# Side-chain replacements in an antibody Fv designed against a UPF0122 protein

The target was UPF0122 protein HMPREF9630_02027 from Peptostreptococcaceae: MEIKKILEINELLDIYGDLLTVKQRQVMNLYYEEDLSLGEISEELNVSRQAVYDTAKKSEQLLYSYEKSLGVRNTGLKNKNFKEKLIAYLISFEDKYSNSLTQDELIDIKKITEFCKESLI

The starting Fv, numbered sequentially along each chain, was: VH: QVQLVQSGAEVKKPGSSVKVSCKASGYTFTDYSISWVRQAPGQGLEYLGYINPASGTTNYNDKFKGRVTITADKSTSTAYMELSSLRSEDTAVYYCARGRLGNRPSGFRVWGQGTMVTVSS VL: DVVMTQSPLSLPVTLGQPASISCRSSQSLVSSNGNRLLYWFQQRPGQSPRRLIYKASKRASGVPDRFSGSGSGTDFTLKISRVEAEDVGVYYCMQSLQTPPTFGQGTKLEIK

This is the structural model for those sequences.
Amino acid sequence: MEIKKILEINELLDIYGDLLTVKQRQVMNLYYEEDLSLGEISEELNVSRQAVYDTAKKSEQLLYSYEKSLGVRNTGLKNKNFKEKLIAYLISFEDKYSNSLTQDELIDIKKITEFCKESLI
Amino acid sequence: QVQLVQSGAEVKKPGSSVKVSCKASGYTFTDYSISWVRQAPGQGLEYLGYINPASGTTNYNDKFKGRVTITADKSTSTAYMELSSLRSEDTAVYYCARGRLGNRPSGFRVWGQGTMVTVSS
Amino acid sequence: DVVMTQSPLSLPVTLGQPASISCRSSQSLVSSNGNRLLYWFQQRPGQSPRRLIYKASKRASGVPDRFSGSGSGTDFTLKISRVEAEDVGVYYCMQSLQTPPTFGQGTKLEIK
């Protein structure tokens, strides 16, 4: 365990990492970004393994708490999924009706599609 | 102290196989991946594949598909890389490296000392 | 596979002078999250590679601040602001966005 957790924590660190204390961010960077073990972090920072573990666990809990309260990751995932679906629908519509649409209408659909690709909302 | 210790140098004939070991110590073997990377004399580094020691899941570079087999023994904290149907261009130093568990090999924080494999008639 | 091209391949430098190594990829190394998935490794004579830089610009723990990484897209640079004797070795870039990860050819840094 757990590839899924590691990926999730790295996303949360990208979003909320600056809300952690300096020490918490340092421990989390060493563990999740630099791939040090708890023992290696203990040696690097000259603190006990238990202190490293406790800091990492508290930091994980804080990151999940921030996401529970703020939902930035979840909103981003929903927006990305919505954007991808919208683009797929526009492409499918263009493909289905290209012979029935005027040249101006095809240009308008392509403009909307390109706007969606370059925009978040 | 975190270490990856590899087996000794080998001289092989074309068409044979080689199996290199990589013994991990100083960390929890199943918490990290083991990747294999080689370096031909005077040349750069080339990825072979990786293993998740906890699940036994592997990923191989398609260039070596069918010739490389990566395994792990949790009881001895040892990973193995076997390369079959050896050719002269397989002459290289073979490294194991510790990485993050995930869908793509990353990290490469800790490296073994390397194992020279020479393939000659 | 993503091709990684380094230049120069040989880099003689006077002690205390800056050094710069270029790495170009055949495809963008920017992930959907905006992360630049490029590493720099140092391999001193007779040693295994050592990680210097991850995510294009972040120094690994224990790496001196005279090392810096920059770049985005397909063009990346490793800089050493003042070369020291212990910096002799071969430097490799590596991309980890696409499987398989691929390395540059290496740049051999030597003291004149």
């Amino acid at each position: 365990m757990e590839i899924k957790k590691i990926l999730e924590i790295n996303e949360l660190l990208d979003i909320y990492g600056d809300l952690l204390t300096v020490k918490q961010r340092q421990v989390m960077n060493l563990y999740y970004e630099e791939d040090l073990s708890l023992g290696e972090i203990s040696e690097e920072l000259n603190v006990s393994r238990q202190a490293v573990y406790d800091t990492a666990k508290k930091s994980e809990q804080l990151l999940y708490s921030y996401e529970k309260s703020l939902g930035v990751r979840n909103t981003g995932l929903k927006n990305k999924n919505f954007k991808e679906k919208l683009i797929a629908y526009l492409i499918s519509f263009e493909d289905k009706y290209s012979n029935s649409l005027t040249q101006d209408e095809l240009i308008d659909i392509k403009k909307i599609t390109e706007f969606c690709k370059e925009s978040l909302i | 102290q975190v270490q990856l210790v590899q087996s000794g140098a080998e001289v092989k004939k074309p068409g044979s196989s080689v199996k290199v070991s990589c013994k991990a110590s100083g960390y929890t073997f199943t918490d990290y991946s083991i990747s294999w990377v080689r370096q031909a004399p005077g040349q750069g580094l080339e990825y072979l594949g990786y293993i998740n020691p906890a699940s036994g899941t592997t990923n191989y570079n398609d260039k070596f598909k069918g010739r490389v087999t990566i395994t792990a023994d949790k009881s001895t904290s040892t990973a193995y890389m076997e390369l079959s149907s050896l050719r002269s261009e397989d002459t290289a130093v073979y490294y194991c490296a510790r990485g993050r568990l995930g869908n793509r090999p990353s990290g490469f924080r800790v490296w073994g000392q390397g194992t020279m494999v020479t393939v000659s008639s | 596979d993503v091709v990684m091209t380094q230049s120069p391949l040989s880099l003689p430098v006077t002690l205390g002078q800056p050094a710069s190594i270029s790495c170009r990829s055949s495809q963008s190394l920017v992930s959907s999250n905006g992360n630049r998935l490029l590493y720099w490794f140092q391999q001193r004579p007779g040693q295994s590679p050592r990680r210097l830089i991850y995510k294009a610009s972040k120094r690994a723990s224990g790496v001196p601040d005279r090392f810096s990484g920059s770049g985005s897209g397909t063009d990346f640079t490793l800089k050493i602001s003042r070369v020291e004797a212990e910096d002799v070795g071969v430097y490799y870039c590596m991309q980890s966005l696409q499987t398989p990860p691929t390395f540059g050819q290496g740049t051999k840094l030597e003291i004149k």

All structures and outcomes here were predicted, not measured, and real binding may differ.

1. The first variant changed heavy-chain L to K at position 101, in CDR-H3, where leucine rested against target I6. The predicted effect on binding was favorable, and this became the working design. Lysine lay against target Y31 and D35 and hydrogen-bonded to the L36 backbone, while its own backbone bonded to D35. Heavy-chain R104 also gained a salt bridge to target D35 and contact with I3. A positive side chain probably suited this acidic neighborhood.

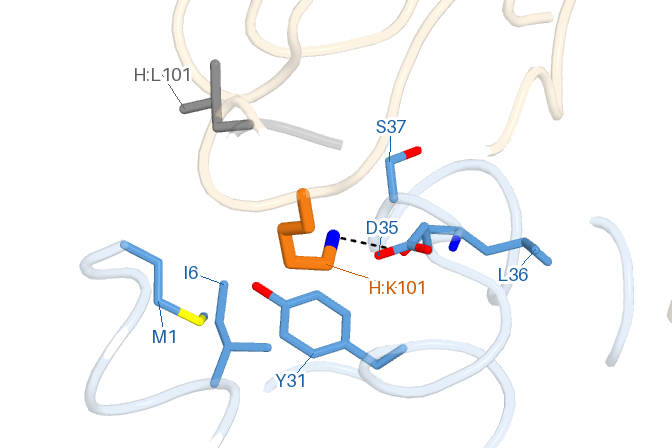
Heavy-chain L to K at position 101, with the old binder laid onto the new pose, shows the old side chain in gray, the new in orange, and target I6, Y31, D35 and L36 in blue. Throughout, dashed lines are the polar contacts of just the one model drawn; only those that persist from model to model count as bonds in the text.

2. Next came heavy-chain K to W at position 101, replacing the lysine that met target Y31, D35 and L36. What this did to modelled binding was weaken it, so lysine stayed. Tryptophan leaned on target I3 instead, and heavy-chain R104 lost its hold on target I3 and D35. Hydrophobic bulk apparently could not replace the polar network.

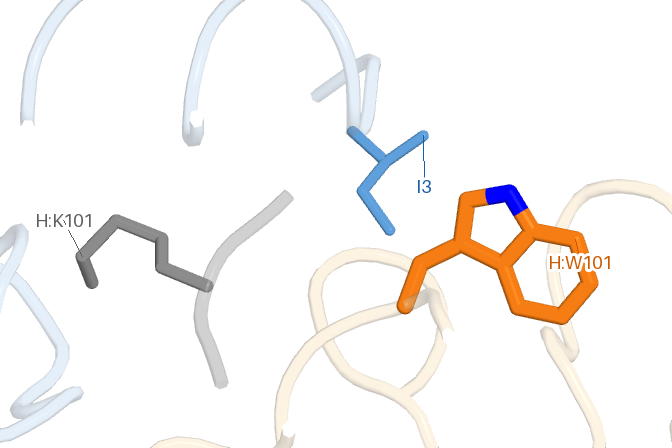
Heavy-chain K to W at position 101 is shown beside target I3, with the old binder laid onto the new pose.

3. In CDR-H1, heavy-chain Y to R at position 32 replaced a ring that sat against target D35 and hydrogen-bonded to the D35 and S37 backbone. The target was predicted to find this variant a far looser partner. No reliable complex emerged, so the contacts offered no explanation, though the site may have needed a ring more than another charge.

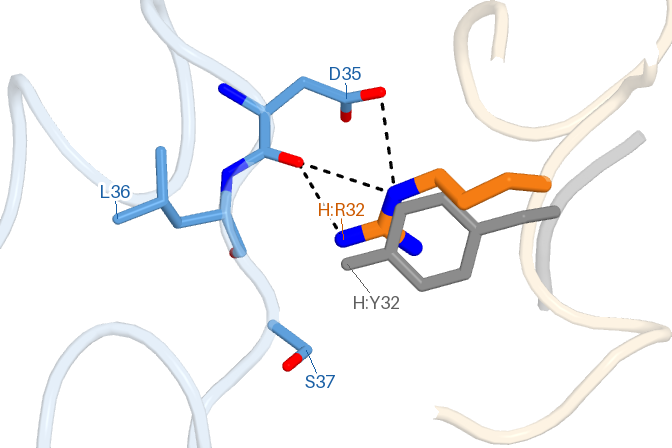
Heavy-chain Y to R at position 32 is shown with target D35, L36 and S37.

4. This variant combined heavy-chain K to V at position 101 with light-chain S to R at position 61, in CDR-L2. The lysine had engaged target Y31, D35 and L36, and the serine had hydrogen-bonded to target E34. Together, the replacements gave a predicted affinity that was severely compromised. The binding geometry was uncertain. Losing lysine plausibly contributed, but neither replacement was tested alone.

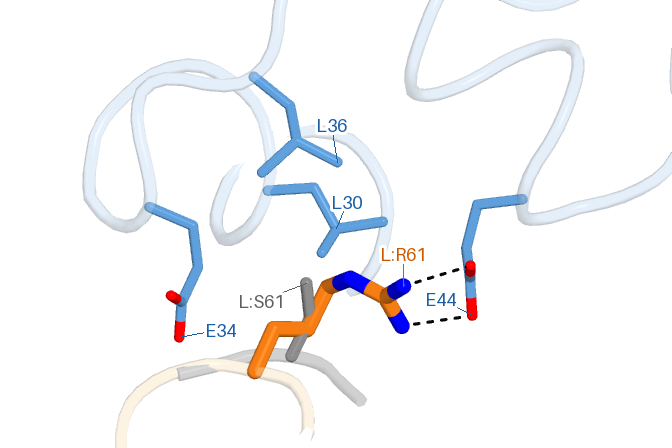
Light-chain S to R at position 61 is shown with target L30, E34, L36 and E44.

5. Heavy-chain G to H at position 26 came with heavy-chain Y to F at position 32, both in CDR-H1. Glycine had no lasting target contact, while tyrosine bonded to the backbone of target D35 and S37. Set against the working design, this variant was a stronger predicted binder, and both replacements were carried forward. Histidine found no steady partner, and phenylalanine nestled against target D35 and S37. The hydroxyl thus seemed dispensable, although the gain could not be assigned to either replacement.

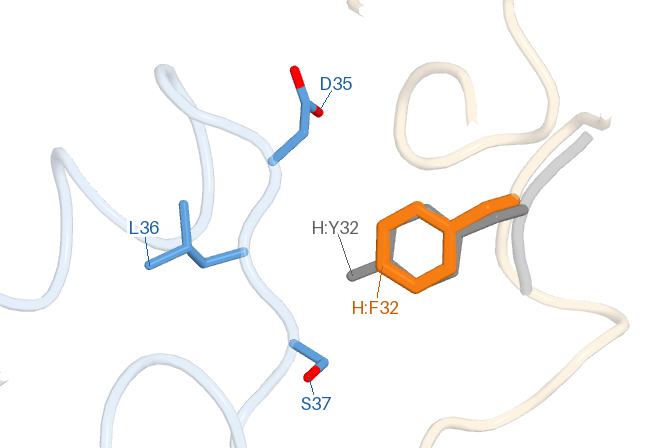
Heavy-chain Y to F at position 32 is shown with target D35, L36 and S37.

6. Light-chain K to R at position 58, in CDR-L2, altered a residue that formed a salt bridge with target E33. The computed outcome was a wash, and lysine was retained. Arginine made the same bridge, suggesting that charge mattered more than shape here.

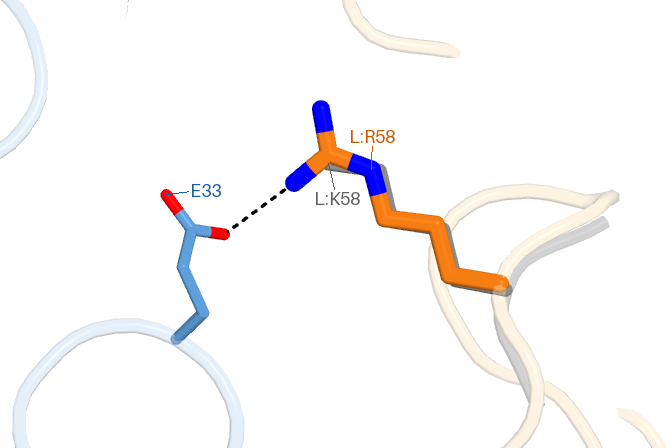
Light-chain K to R at position 58 is shown beside target E33.

7. Back in CDR-H3, heavy-chain G to V at position 102 added a side chain where glycine only grazed target M1 and I6. The predicted effect on binding was detrimental. Valine reached target I3, I6 and L7, but heavy-chain R104 lost its contact with target I3 and its salt bridge to D35. The new hydrophobic contact probably cost more than it returned.

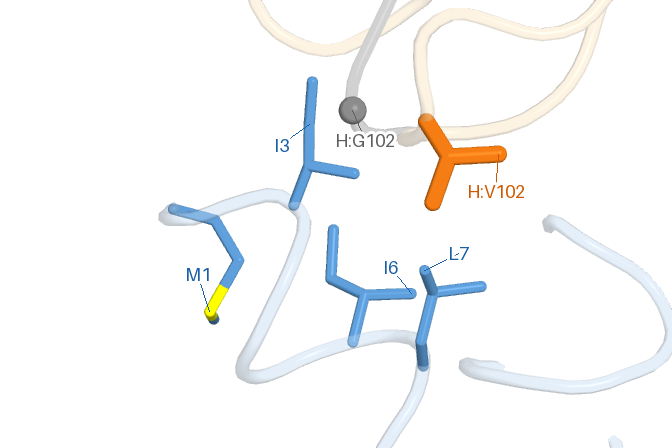
Heavy-chain G to V at position 102 is shown with target M1, I3, I6 and L7.

8. Heavy-chain Y to K at position 27 replaced a CDR-H1 tyrosine that merely brushed target S37. What this did to predicted binding was weaken it greatly. The Fv could not be placed with confidence, and so faint an original contact did not explain the loss. Perhaps the ring supported the shape of its own loop.

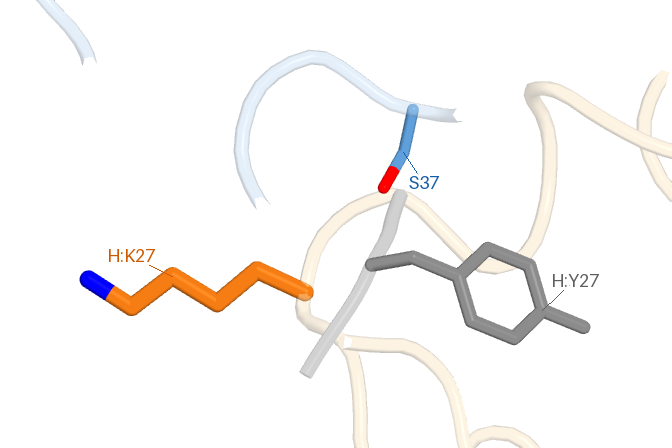
Heavy-chain Y to K at position 27 is shown near target S37, with the variant laid onto the earlier pose.

9. Heavy-chain F to D at position 32 was paired with light-chain Y to F at position 54, in the framework. The old rings lay against target D35 and S37, and target E33 and E34, respectively. The target was expected to find this variant a much looser partner. No dependable arrangement was obtained. Aspartate might have been repelled by target D35, but the light-chain replacement could also have contributed.

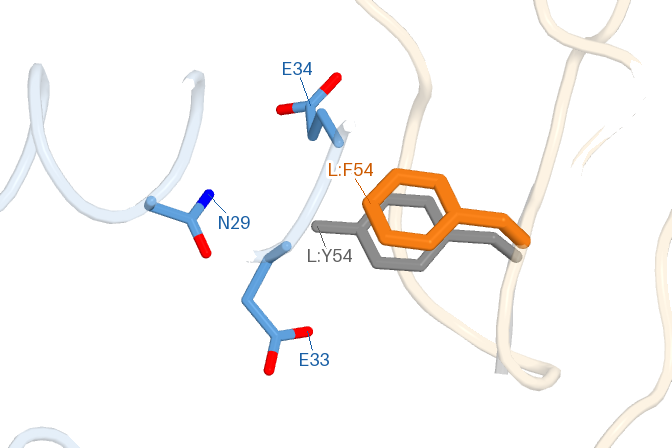
Light-chain Y to F at position 54 is shown with target N29, E33 and E34, with the variant laid onto the earlier pose.

10. Heavy-chain K to L at position 101 restored the starting residue in place of the lysine contacting target Y31, D35 and L36. Reintroduced, leucine gave a lower computed affinity. It only skimmed target M1, I3 and I6, and heavy-chain R104 again lost its bridge to target D35. This supported the idea that lysine helped organize CDR-H3 around that aspartate.

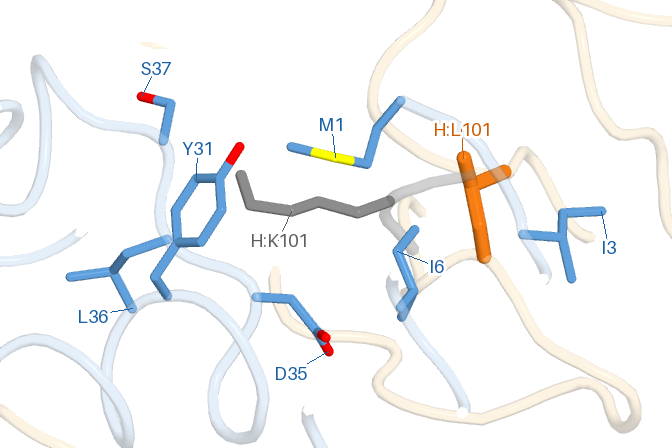
Heavy-chain K to L at position 101 is shown with target M1, I3, I6, Y31, D35 and L36.

11. Heavy-chain F to A at position 32 accompanied light-chain Y to H at position 54. Phenylalanine had covered target D35 and S37, and tyrosine target E33 and E34. Compared with the working design, this variant was a far weaker predicted binder. Its placement on the target was unresolved. Reduced aromatic packing was a plausible cause, at either position or both.

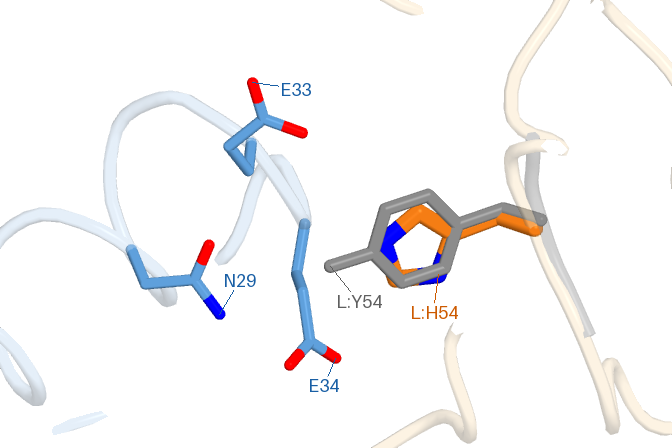
Light-chain Y to H at position 54 is shown with target N29, E33 and E34, with the variant laid onto the earlier pose.

12. Heavy-chain F to Y at position 32 came with heavy-chain R to V at position 109, in CDR-H3. Phenylalanine had touched target D35 and S37, while arginine lay along target L36 and formed a salt bridge with E40. The predicted outcome was a loss. Tyrosine hydrogen-bonded to the target backbone, but valine hardly reached the target, and light-chain S61 lost a hydrogen bond to target E34. The missing salt bridge was a likely cause, though it was not isolated.

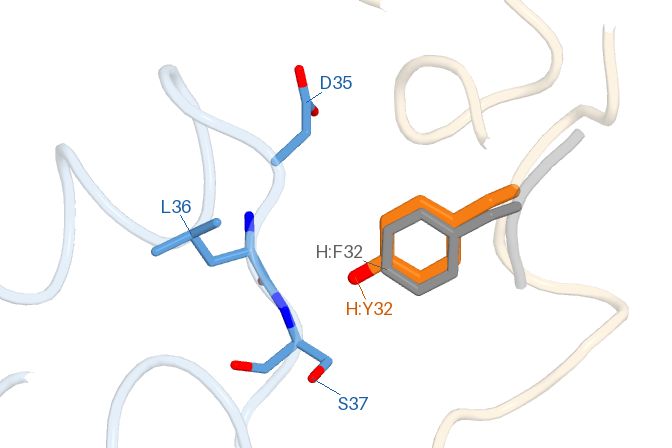
Heavy-chain F to Y at position 32 is shown with target D35, L36 and S37.

13. Light-chain S to Y at position 61 enlarged a residue that hydrogen-bonded to target E34 through both side chain and backbone. The effect on modelled binding was favorable, and tyrosine joined the working design. It kept the backbone bond and settled against target L30, E44 and L45. Heavy-chain R109 also gained a salt bridge to target E44. The ring probably helped by covering helical surface beyond the reach of serine.

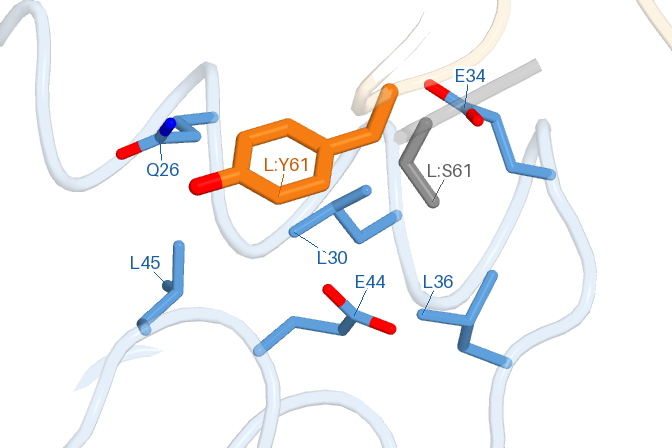
Light-chain S to Y at position 61 is shown with target L30, E34, E44 and L45.

14. Heavy-chain G to S at position 107 changed a CDR-H3 residue with no persistent target contact. What this did to expected binding was weaken it sharply. Serine touched and hydrogen-bonded to target D35, but heavy-chain K101 lost its packing against target Y31 and its bonds to D35 and L36. Glycine may have provided the room or backbone flexibility that those interactions required.

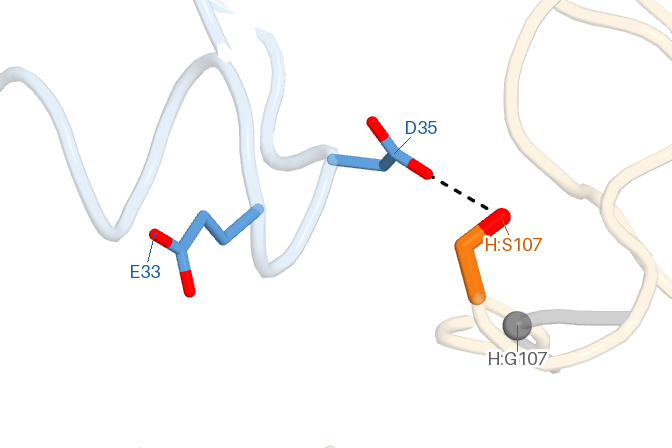
Heavy-chain G to S at position 107 is shown with target E33 and D35.

15. Heavy-chain R to K at position 98, in CDR-H3, was combined with light-chain R to H at position 59, in CDR-L2. The former arginine bonded to the target D35 backbone and paired with E40, while the latter scarcely met target E34. The target was predicted to find this variant a far looser partner. Lysine kept the backbone bond but lost the salt bridge, histidine remained peripheral, and heavy-chain R109 lost its bridge to target E44. Arginine's broad charged tip may have been needed at position 98, although the replacements were not separated.

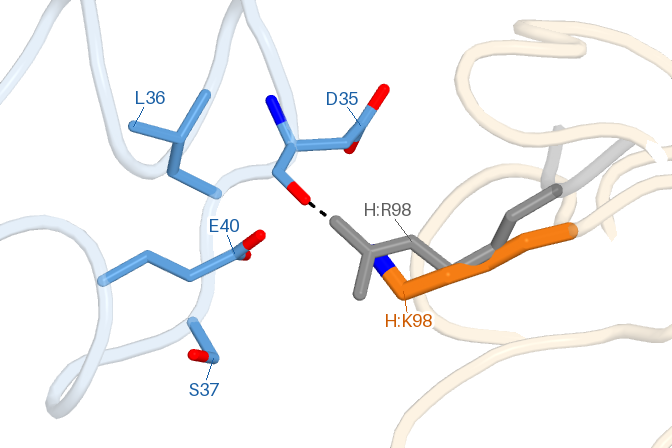
Heavy-chain R to K at position 98 is shown with target D35, L36, S37 and E40.

The best design carried heavy-chain H26, F32 and K101 and light-chain Y61. It was predicted to bind far better than the start, with moderate confidence in its interface.

Its sequence was: VH: QVQLVQSGAEVKKPGSSVKVSCKASHYTFTDFSISWVRQAPGQGLEYLGYINPASGTTNYNDKFKGRVTITADKSTSTAYMELSSLRSEDTAVYYCARGRKGNRPSGFRVWGQGTMVTVSS VL: DVVMTQSPLSLPVTLGQPASISCRSSQSLVSSNGNRLLYWFQQRPGQSPRRLIYKASKRAYGVPDRFSGSGSGTDFTLKISRVEAEDVGVYYCMQSLQTPPTFGQGTKLEIK

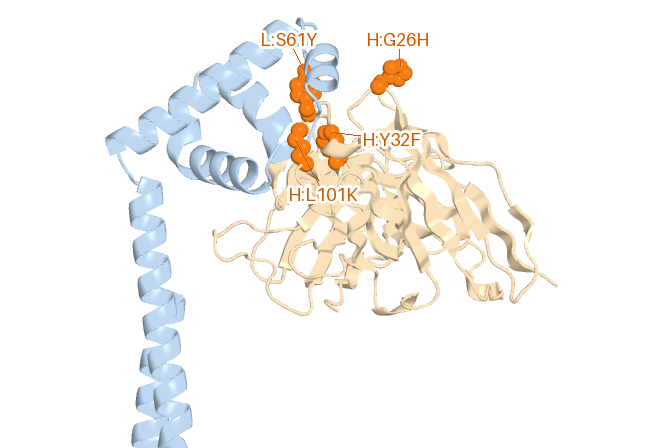
The final complex is shown with the target in pale blue, the binder in pale orange, and side chains that differ from the start as orange spheres.

So what did this target want? The predictions favored positive side chains around its acidic surface: heavy-chain R100, K101 and R104 at target D35, heavy-chain R98 and R109 at target E40, and light-chain R51, K55 and K58 around target E33 and E34. Arginine served equally at light-chain position 58. They also favored aromatic packing, with heavy-chain F32 on target D35 and S37, light-chain Y54 on target E33 and E34, and light-chain Y61 on target L30, E44 and L45.

The predictions disfavored hydrophobic residues at heavy-chain position 101, trading the rings at heavy-chain positions 27 and 32 for charges, and enlarging heavy-chain G102 or G107. At those glycines, a new contact appeared to be a poor bargain when it disturbed the network around target D35.